A surface rich in methionine poses an awkward chemical problem: its side chains are greasy and flexible, and a binder must fit them while also accommodating the polar groups nearby. Such was the site on this target, a YCII-related domain-containing protein from Bacteroidota. No affinity was measured, and every structure and outcome here is a prediction.

Target sequence: MKKFIVIYHSTPEANKEMAAATPKQQAKGMDAWMKWGAKCGAQLVDMGAPLVGGLAVALDGTSKKSRKNVSGYSILQADSMDKAKKLLKGHPHLKANAGCTLEINEVMPMPTM

Starting minibinder, 74 residues: SEEERRRRRSLEALILLLREKGDHDKADEVEEFIRTGPLTLEEVVRLLRRIARENARYRALRPGFFYSYAFARQ

Co-folded model of the target and the binder:
């Protein structure tokens, strides 16, 4: 099986709206993520985590707030990119807010020496 | 602490979810968990694992809880 990293993005505007979520809205979000996790089953290798505080780091070691809006990740396994993409159809992050997007990359196995 | 208050709020959202699904015994268990503390991250994870073990519909409860919890912090 191949491994895939799913990278979540959310704009500052989306984050502010979601931070104002009522308890009912938070419960609905919780349910949607649970359903997605159940759909993936064993193919969800690492549920991942929310990511915060992104920095763009320069060659000289200075940094500034990243503009890439990275807000989380998950790791999937699947036989192909096409099969991994089927797991992402209707993903809870995409449904949460118009400013919420995701992308997926295959993790290339590292050669051994 | 602020982290404990945030965990409490997210556990309250979990209670609403469990009651919506009709799992009132588990909702009562979460209410008791909140009252008796401690609300450390470790104890919350232990609770979520137990609920998921007892009913397959909650198998993916941890990702649902923690993504919802993170947005409540922002």
């Amino acid at each position: 099986m191949k491994k895939f990293i799913v990278i979540y993005h959310s704009t500052p505007e989306a984050n502010k709206e979601m931070a104002a979520a009522t308890p009912k809205q938070q419960a609905k979000g919780m349910d949607a993520w649970m359903k997605w996790g159940a759909k993936c089953g064993a193919q969800l290798v690492d549920m991942g985590a929310p990511l915060v505080g992104g920095l763009a780091v320069a060659l000289d070691g200075t940094s500034k707030k990243s503009r890439k809006n990275v807000s989380g990740y998950s790791i999937l396994q699947a036989d192909s990119m096409d099969k991994a993409k089927k797991l992402l159809k209707g993903h809870p992050h995409l449904k949460a807010n118009a400013g919420c997007t995701l992308e997926i990359n295959e993790v290339m196995p590292m050669p051994t020496m | 602490s602020e982290e404990e208050r945030r965990r409490r709020r997210s556990l309250e959202a979990l209670i609403l979810l469990l009651r919506e699904k009709g799992d009132h015994d588990k909702a009562d268990e979460v209410e008791e968990f909140i009252r008796t503390g401690p609300l450390t991250l470790e104890e919350v994870v232990r609770l979520l694992r137990r609920i998921a073990r007892e009913n397959a519909r909650y198998r993916a409860l941890r990702p649902g809880f923690f993504y919802s919890y993170a947005f409540a912090r922002q």

The binder met the target mainly through helices 1 and 4. Each round made two swaps in the best design so far, so the effect of either alone could only be inferred.

The first round tried A13->S/F71->V. In helix 1, A13 lay against target Q26, A27 and M30, while F71 in helix 4 touched target M18. The variant ranked far lower than the start. It could not be placed reliably on the target, leaving no contacts to interpret, though a hydroxyl may have been unwelcome where alanine's methyl group had fitted.

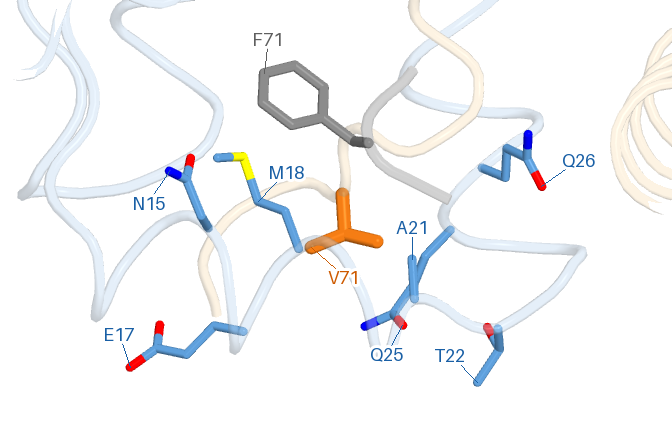
F71->V near target N15, M18 and Q26, with the variant overlaid on the earlier pose, the old side chain gray, the new one orange and target residues blue. These views use one predicted model apiece and draw its polar contacts as dashes; the text follows the consensus of the predictions, so the two can differ.

Next came R57->I/L61->F. Loop residue R57 grazed target M34, and L61 in helix 4 grazed target M30 and M34. This pair was predicted to bind more weakly. F61 settled against M34 and I57 stayed marginal, but the binder shifted and its L17 lost M34. The larger ring may merely have traded one contact for another.

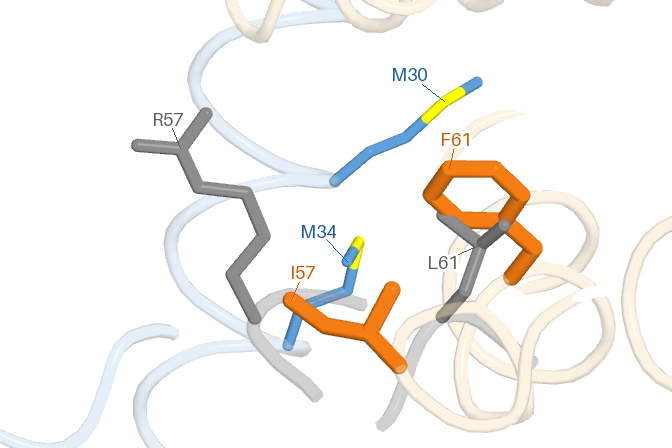
R57->I/L61->F beside target M30 and M34.

F65->E/A70->V altered helix 4, where F65 rested on target M30 and A70 on target P50. The result was far inferior by the score. In a shifted pose, E65 met target M47, V70 found no lasting partner, and binder R9 hydrogen-bonded to the backbone of target A21. Placing a carboxylate among methionines was probably costly.

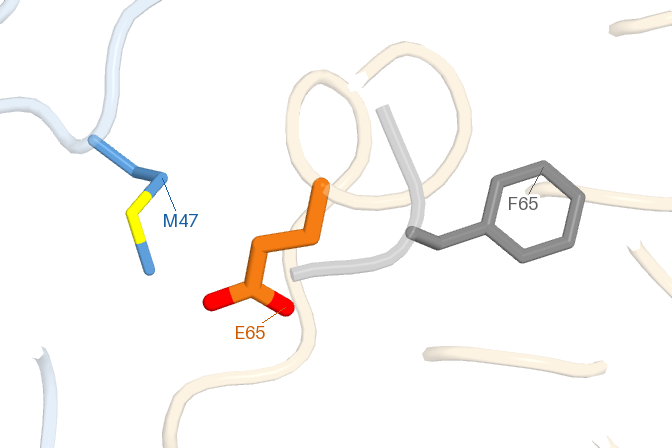
F65->E beside target M47, with the old binder overlaid on the new pose.

Still working from the start, R9->S/G64->I changed two residues that only skimmed the target: R9 in helix 1 at Q26, and G64 in helix 4 at M30 and W33. It ranked far higher, and both swaps were kept. S9 hydrogen-bonded to target Q26, while I64 nestled among target M30, W33, M34 and M47. Isoleucine plausibly filled a hydrophobic hollow that glycine had left empty, although the new hydrogen bond may have shared the credit.

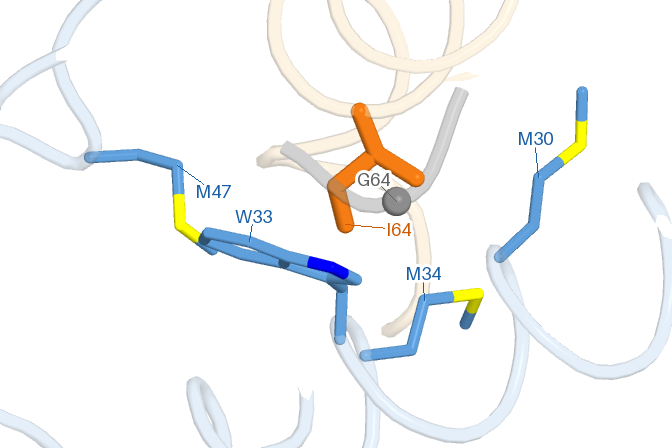
G64->I among target M30, W33, M34 and M47.

In A13->W/Q74->E, the alanine had been surrounded by target P23, Q26, A27 and M30, and the terminal glutamine had touched target N15. Predicted binding was much weaker, and no trustworthy pose emerged. An indole ring was probably too large for a spot where the two helices approached so closely.

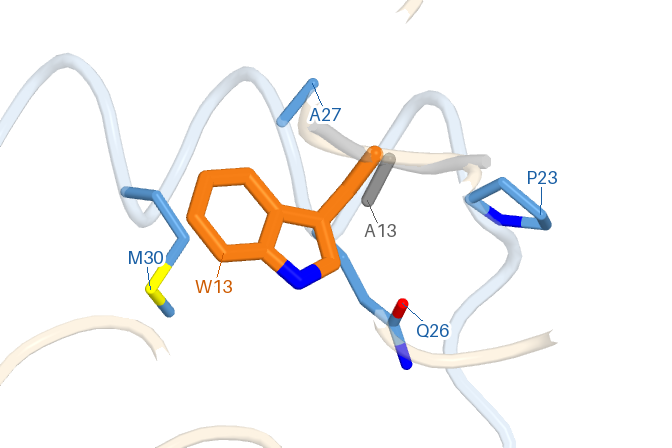
A13->W beside target P23, Q26, A27 and M30.

The following round made A60->H/S68->F in helix 4. A60 touched target M47, while S68 hydrogen-bonded to target Q26 and leaned on M30. The pair was predicted to stabilize the complex and was carried forward. H60 reached target G37 and L44 as well as M47, and F68 spread across target M18, G29, M30 and W33. Burying more surface apparently outweighed the loss of serine's hydrogen bond.

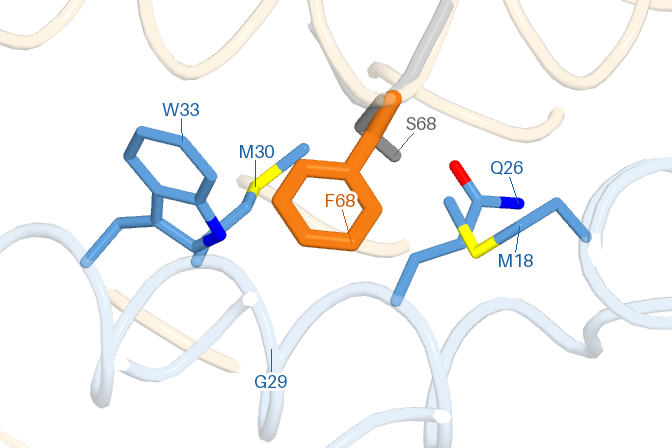
S68->F among target M18, Q26, G29, M30 and W33.

L16->P/Q74->E replaced a helix 1 leucine lying on target P23 and K24, along with the glutamine, now hydrogen-bonded to target N15. The design ranked far lower and had no dependable placement. Proline lacks the amide hydrogen needed within a helix, so it may have distorted helix 1, though harm from E74 could not be excluded.

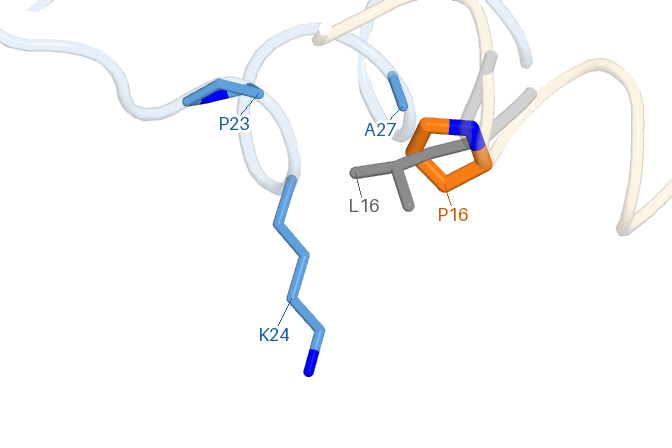
L16->P near target P23, K24 and A27, with the variant overlaid on the earlier pose.

With R57->K/I64->V, the affected contacts were those of R57 with target M34 and of I64 with target M30, W33, M34 and M47. The ranking hardly moved, and neither swap was adopted. K57 only brushed M34, but V64 retained all of isoleucine's partners, suggesting that a slightly smaller branched hydrophobe could serve there too.

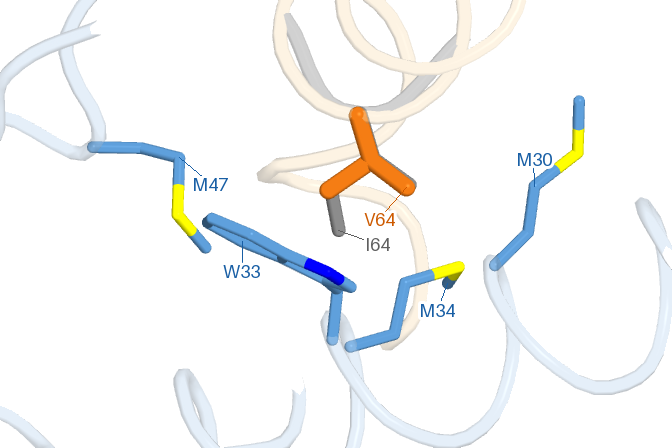
I64->V among target M30, W33, M34 and M47.

Y67->M/F68->L exchanged neighboring rings on helix 4. Y67 had lain against target W33 and P50, and F68 against target M18, G29, M30 and W33. Predicted binding was about the same, so the rings stayed. M67 held tyrosine's partners and added target A49, whereas L68 kept only G29 and M30. New contacts from binder F65 to target M30 and binder A72 to target M18 may have compensated.

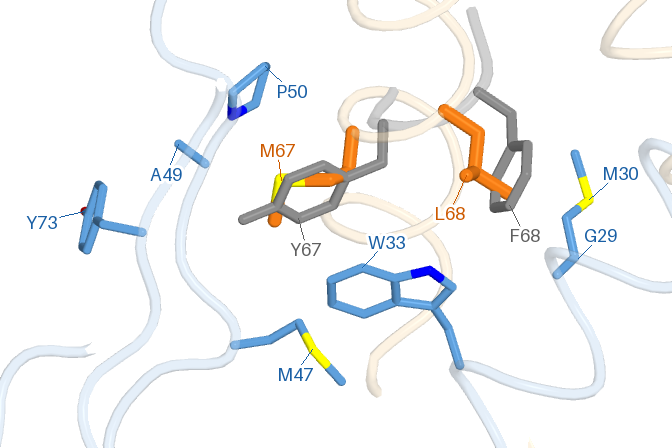
Y67->M/F68->L near target G29, M30, W33, A49 and P50.

The same two residues, with the same partners around target W33, then underwent Y67->F/F68->H. This variant was roughly level by the score and was set aside. F67 touched target Y8, W33 and the stretch from M47 to P50, while H68 lay on target G29, M30 and W33 and hydrogen-bonded to the backbone of the first two. The contacts did not explain why these additions brought no gain.

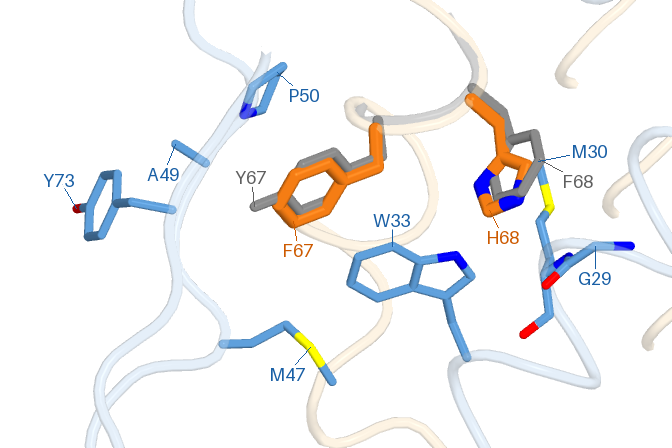
Y67->F/F68->H near target G29, M30, W33, M47 and P50.

I64->S/F71->A followed, at the isoleucine among target M30, W33, M34 and M47 and the phenylalanine on target M18 and S71. Together they were predicted to destabilize the complex. S64 retained only M30, and A71 only M18. Both swaps removed nonpolar surface, the likely cause of the decline.

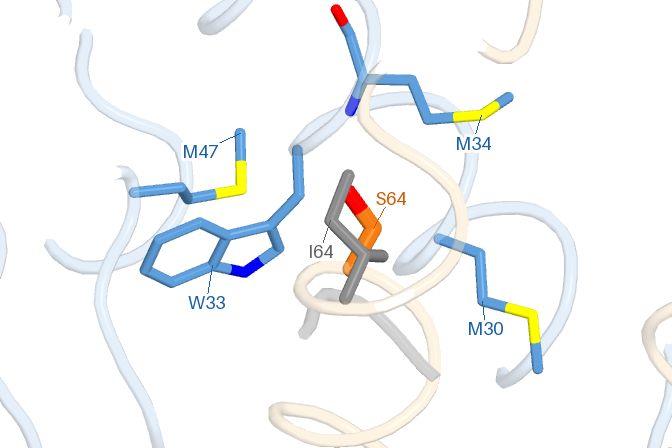
I64->S among target M30, W33, M34 and M47.

Another round combined Y58->A/F71->W. Loop residue Y58 had covered target M34, and F71 still touched target M18 and S71. The combination ranked far lower. A58 made no persistent contact, W71 lay on target M18 and A19, and binder H60 and I64 both lost target M47. Removing one ring or enlarging the other seemed to have loosened the seating of helix 4.

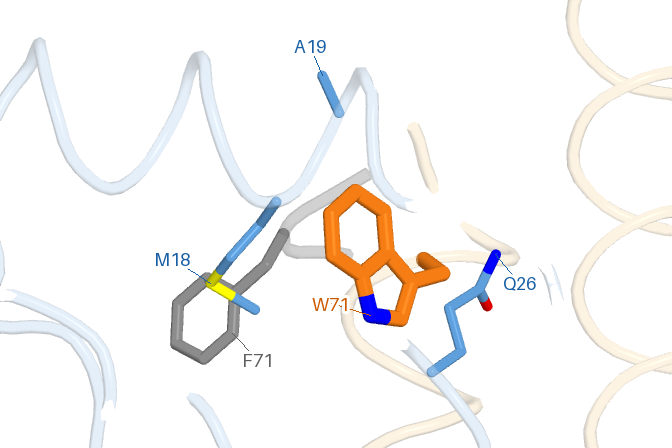
F71->W near target M18, A19 and Q26, with the old binder overlaid on the new pose.

Back in helix 1, A13->E/L14->M changed the alanine facing target P23, Q26, A27 and M30 and a leucine that scarcely reached M30. The variant was predicted to bind far more weakly. Its pose was uncertain, but glutamate would presumably have forced both bulk and an unpaired charge into a cramped space.

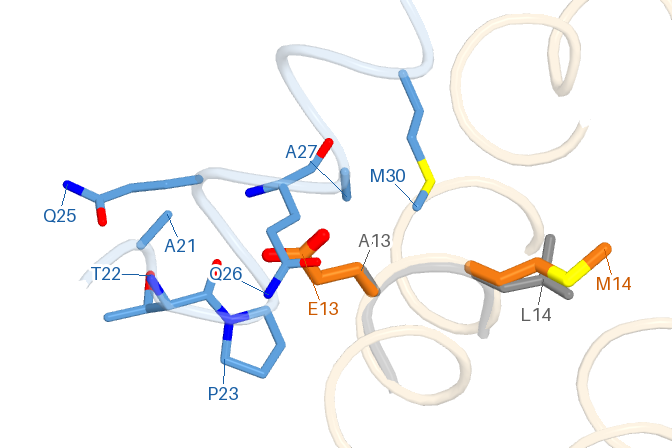
A13->E/L14->M near target P23, Q26, A27 and M30, with the variant overlaid on the earlier pose.

A13->I/Q74->M put nonpolar side chains at that same alanine site and at the glutamine hydrogen-bonded to target N15. It proved far inferior by the score, again without a credible pose. Because isoleucine is uncharged, this pointed toward size as a difficulty at binder position 13.

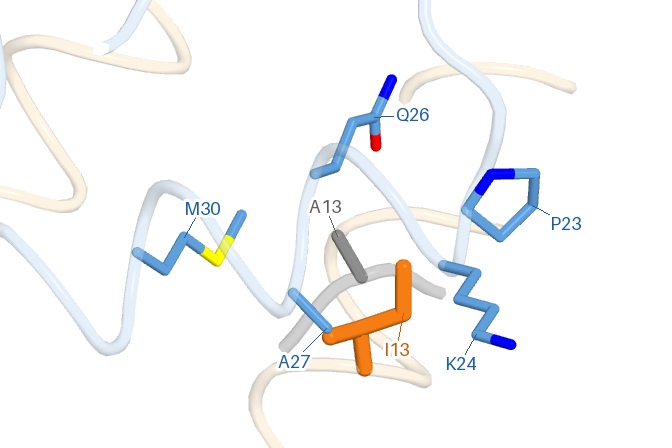
A13->I beside target P23, K24, Q26, A27 and M30.

In S10->L/F71->M, binder S10 in helix 1 had hydrogen-bonded to target Q26, and F71 had contacted target M18 and S71. Predicted to bind more tightly, this became the best design so far. L10 rested against Q26, and M71 against target A14 and M18. Elsewhere, binder Y67 gained target H93 and binder A72 gained target M18 and A19, although binder A13 lost target M30. Flexible methionine may have let the end of helix 4 settle more closely, but leucine's share could not be separated.

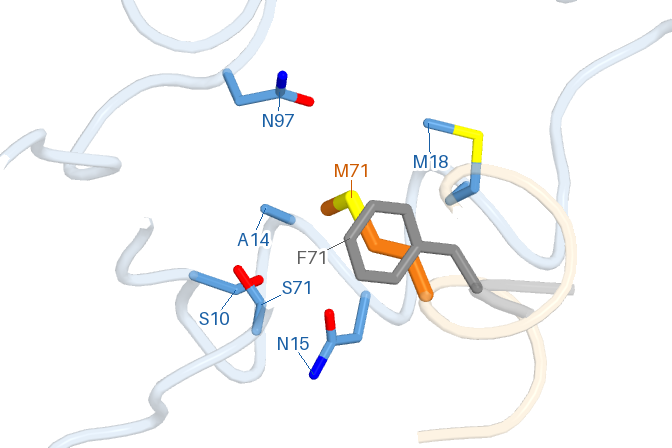
F71->M near target A14, N15, M18 and S71.

P63->A/A72->S acted on helix 4, where P63 touched target M47 and A72 touched target M18 and A19. Predicted stability was essentially unchanged, and the swaps were not retained. A63 still reached M47, so the proline ring appeared dispensable. S72 kept only M18, and binder Y67 let go of target S71 and H93 at no evident net cost.

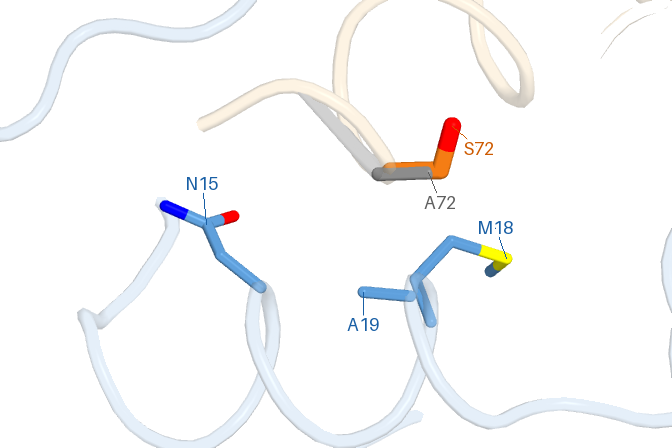
A72->S beside target N15, M18 and A19.

Then came H60->M/A72->V, replacing the histidine on target G37, L44 and M47 and the alanine on target M18 and A19. It ranked lower. V72 kept alanine's partners, but M60 missed G37, binder I64 lost target M47, and binder Y67 lost its hydrogen bond to target S71. Histidine's flat ring may have fitted better, or branched valine may have nudged the helix.

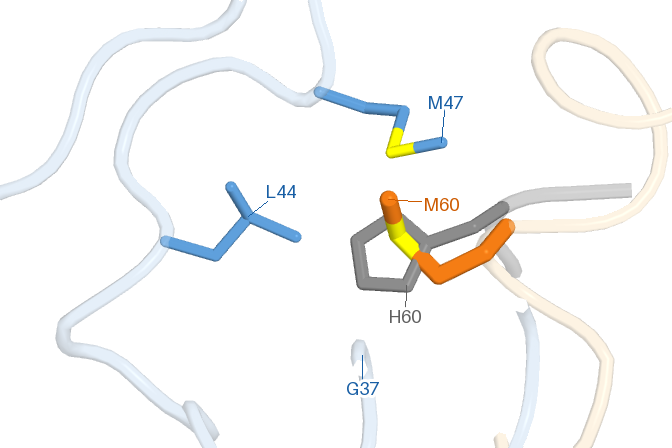
H60->M beside target G37, L44 and M47.

A13->L/A72->W enlarged two alanines, the first against target P23, Q26 and A27, the second against target M18 and A19. The pair was predicted to destabilize the complex greatly. The binder moved, leaving L13 on P23 and Q26 and bringing W72 to Q26 too. Binder S9 and L10 lost target Q26, and binder E12 lost target P23, as though added bulk had levered helix 1 out of place.

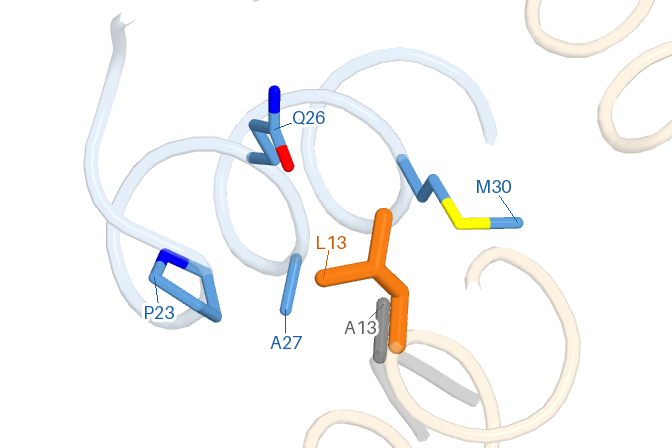
A13->L beside target P23, Q26, A27 and M30.

The best design overall carried R9->S/S10->L/A60->H/G64->I/S68->F/F71->M. It ranked far higher than the start, and its interface was modelled with confidence.

Final sequence: SEEERRRRSLLEALILLLREKGDHDKADEVEEFIRTGPLTLEEVVRLLRRIARENARYRHLRPIFFYFYAMARQ

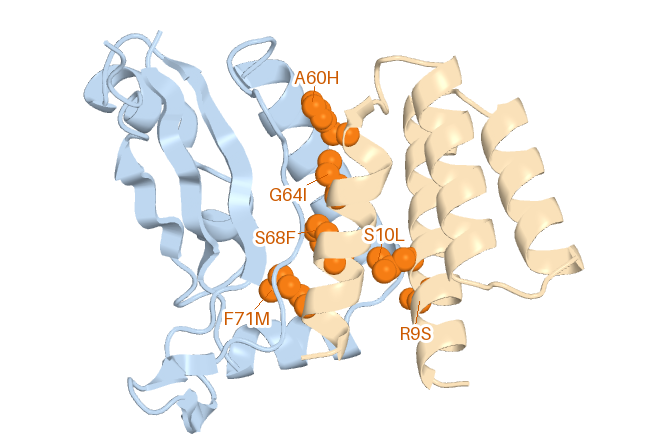
The final complex, with the target pale blue, the binder pale orange and side chains that differ from the start as orange spheres.

Overall, the predictions favored a binder whose helix 4 covered the target's methionines and W33 with largely nonpolar side chains. Binder position 64 suited isoleucine or valine, set among target M30, W33, M34 and M47. Position 68 accepted phenylalanine, leucine or histidine, and position 67 tyrosine, methionine or phenylalanine, in the pairings tried. At the edges of this patch, the favored design had histidine at 60, reaching target G37 and L44, and methionine at 71, against target A14 and M18.

On helix 1, the predictions favored S9 and L10 at target Q26, L16 on target P23 and K24, and especially a small alanine at 13: every variant replacing it ranked far lower, though always alongside a second swap. Binder L17 and loop residue Y58 covered target M34, and binder K21 formed a salt bridge with target D31 that no swap tested. The choices to avoid, judging from these paired predictions, were anything larger than alanine at binder position 13, proline within helix 1, a negative charge at 65, a small polar residue at 64, and loss of the ring at 58 combined with a bulkier one at 71.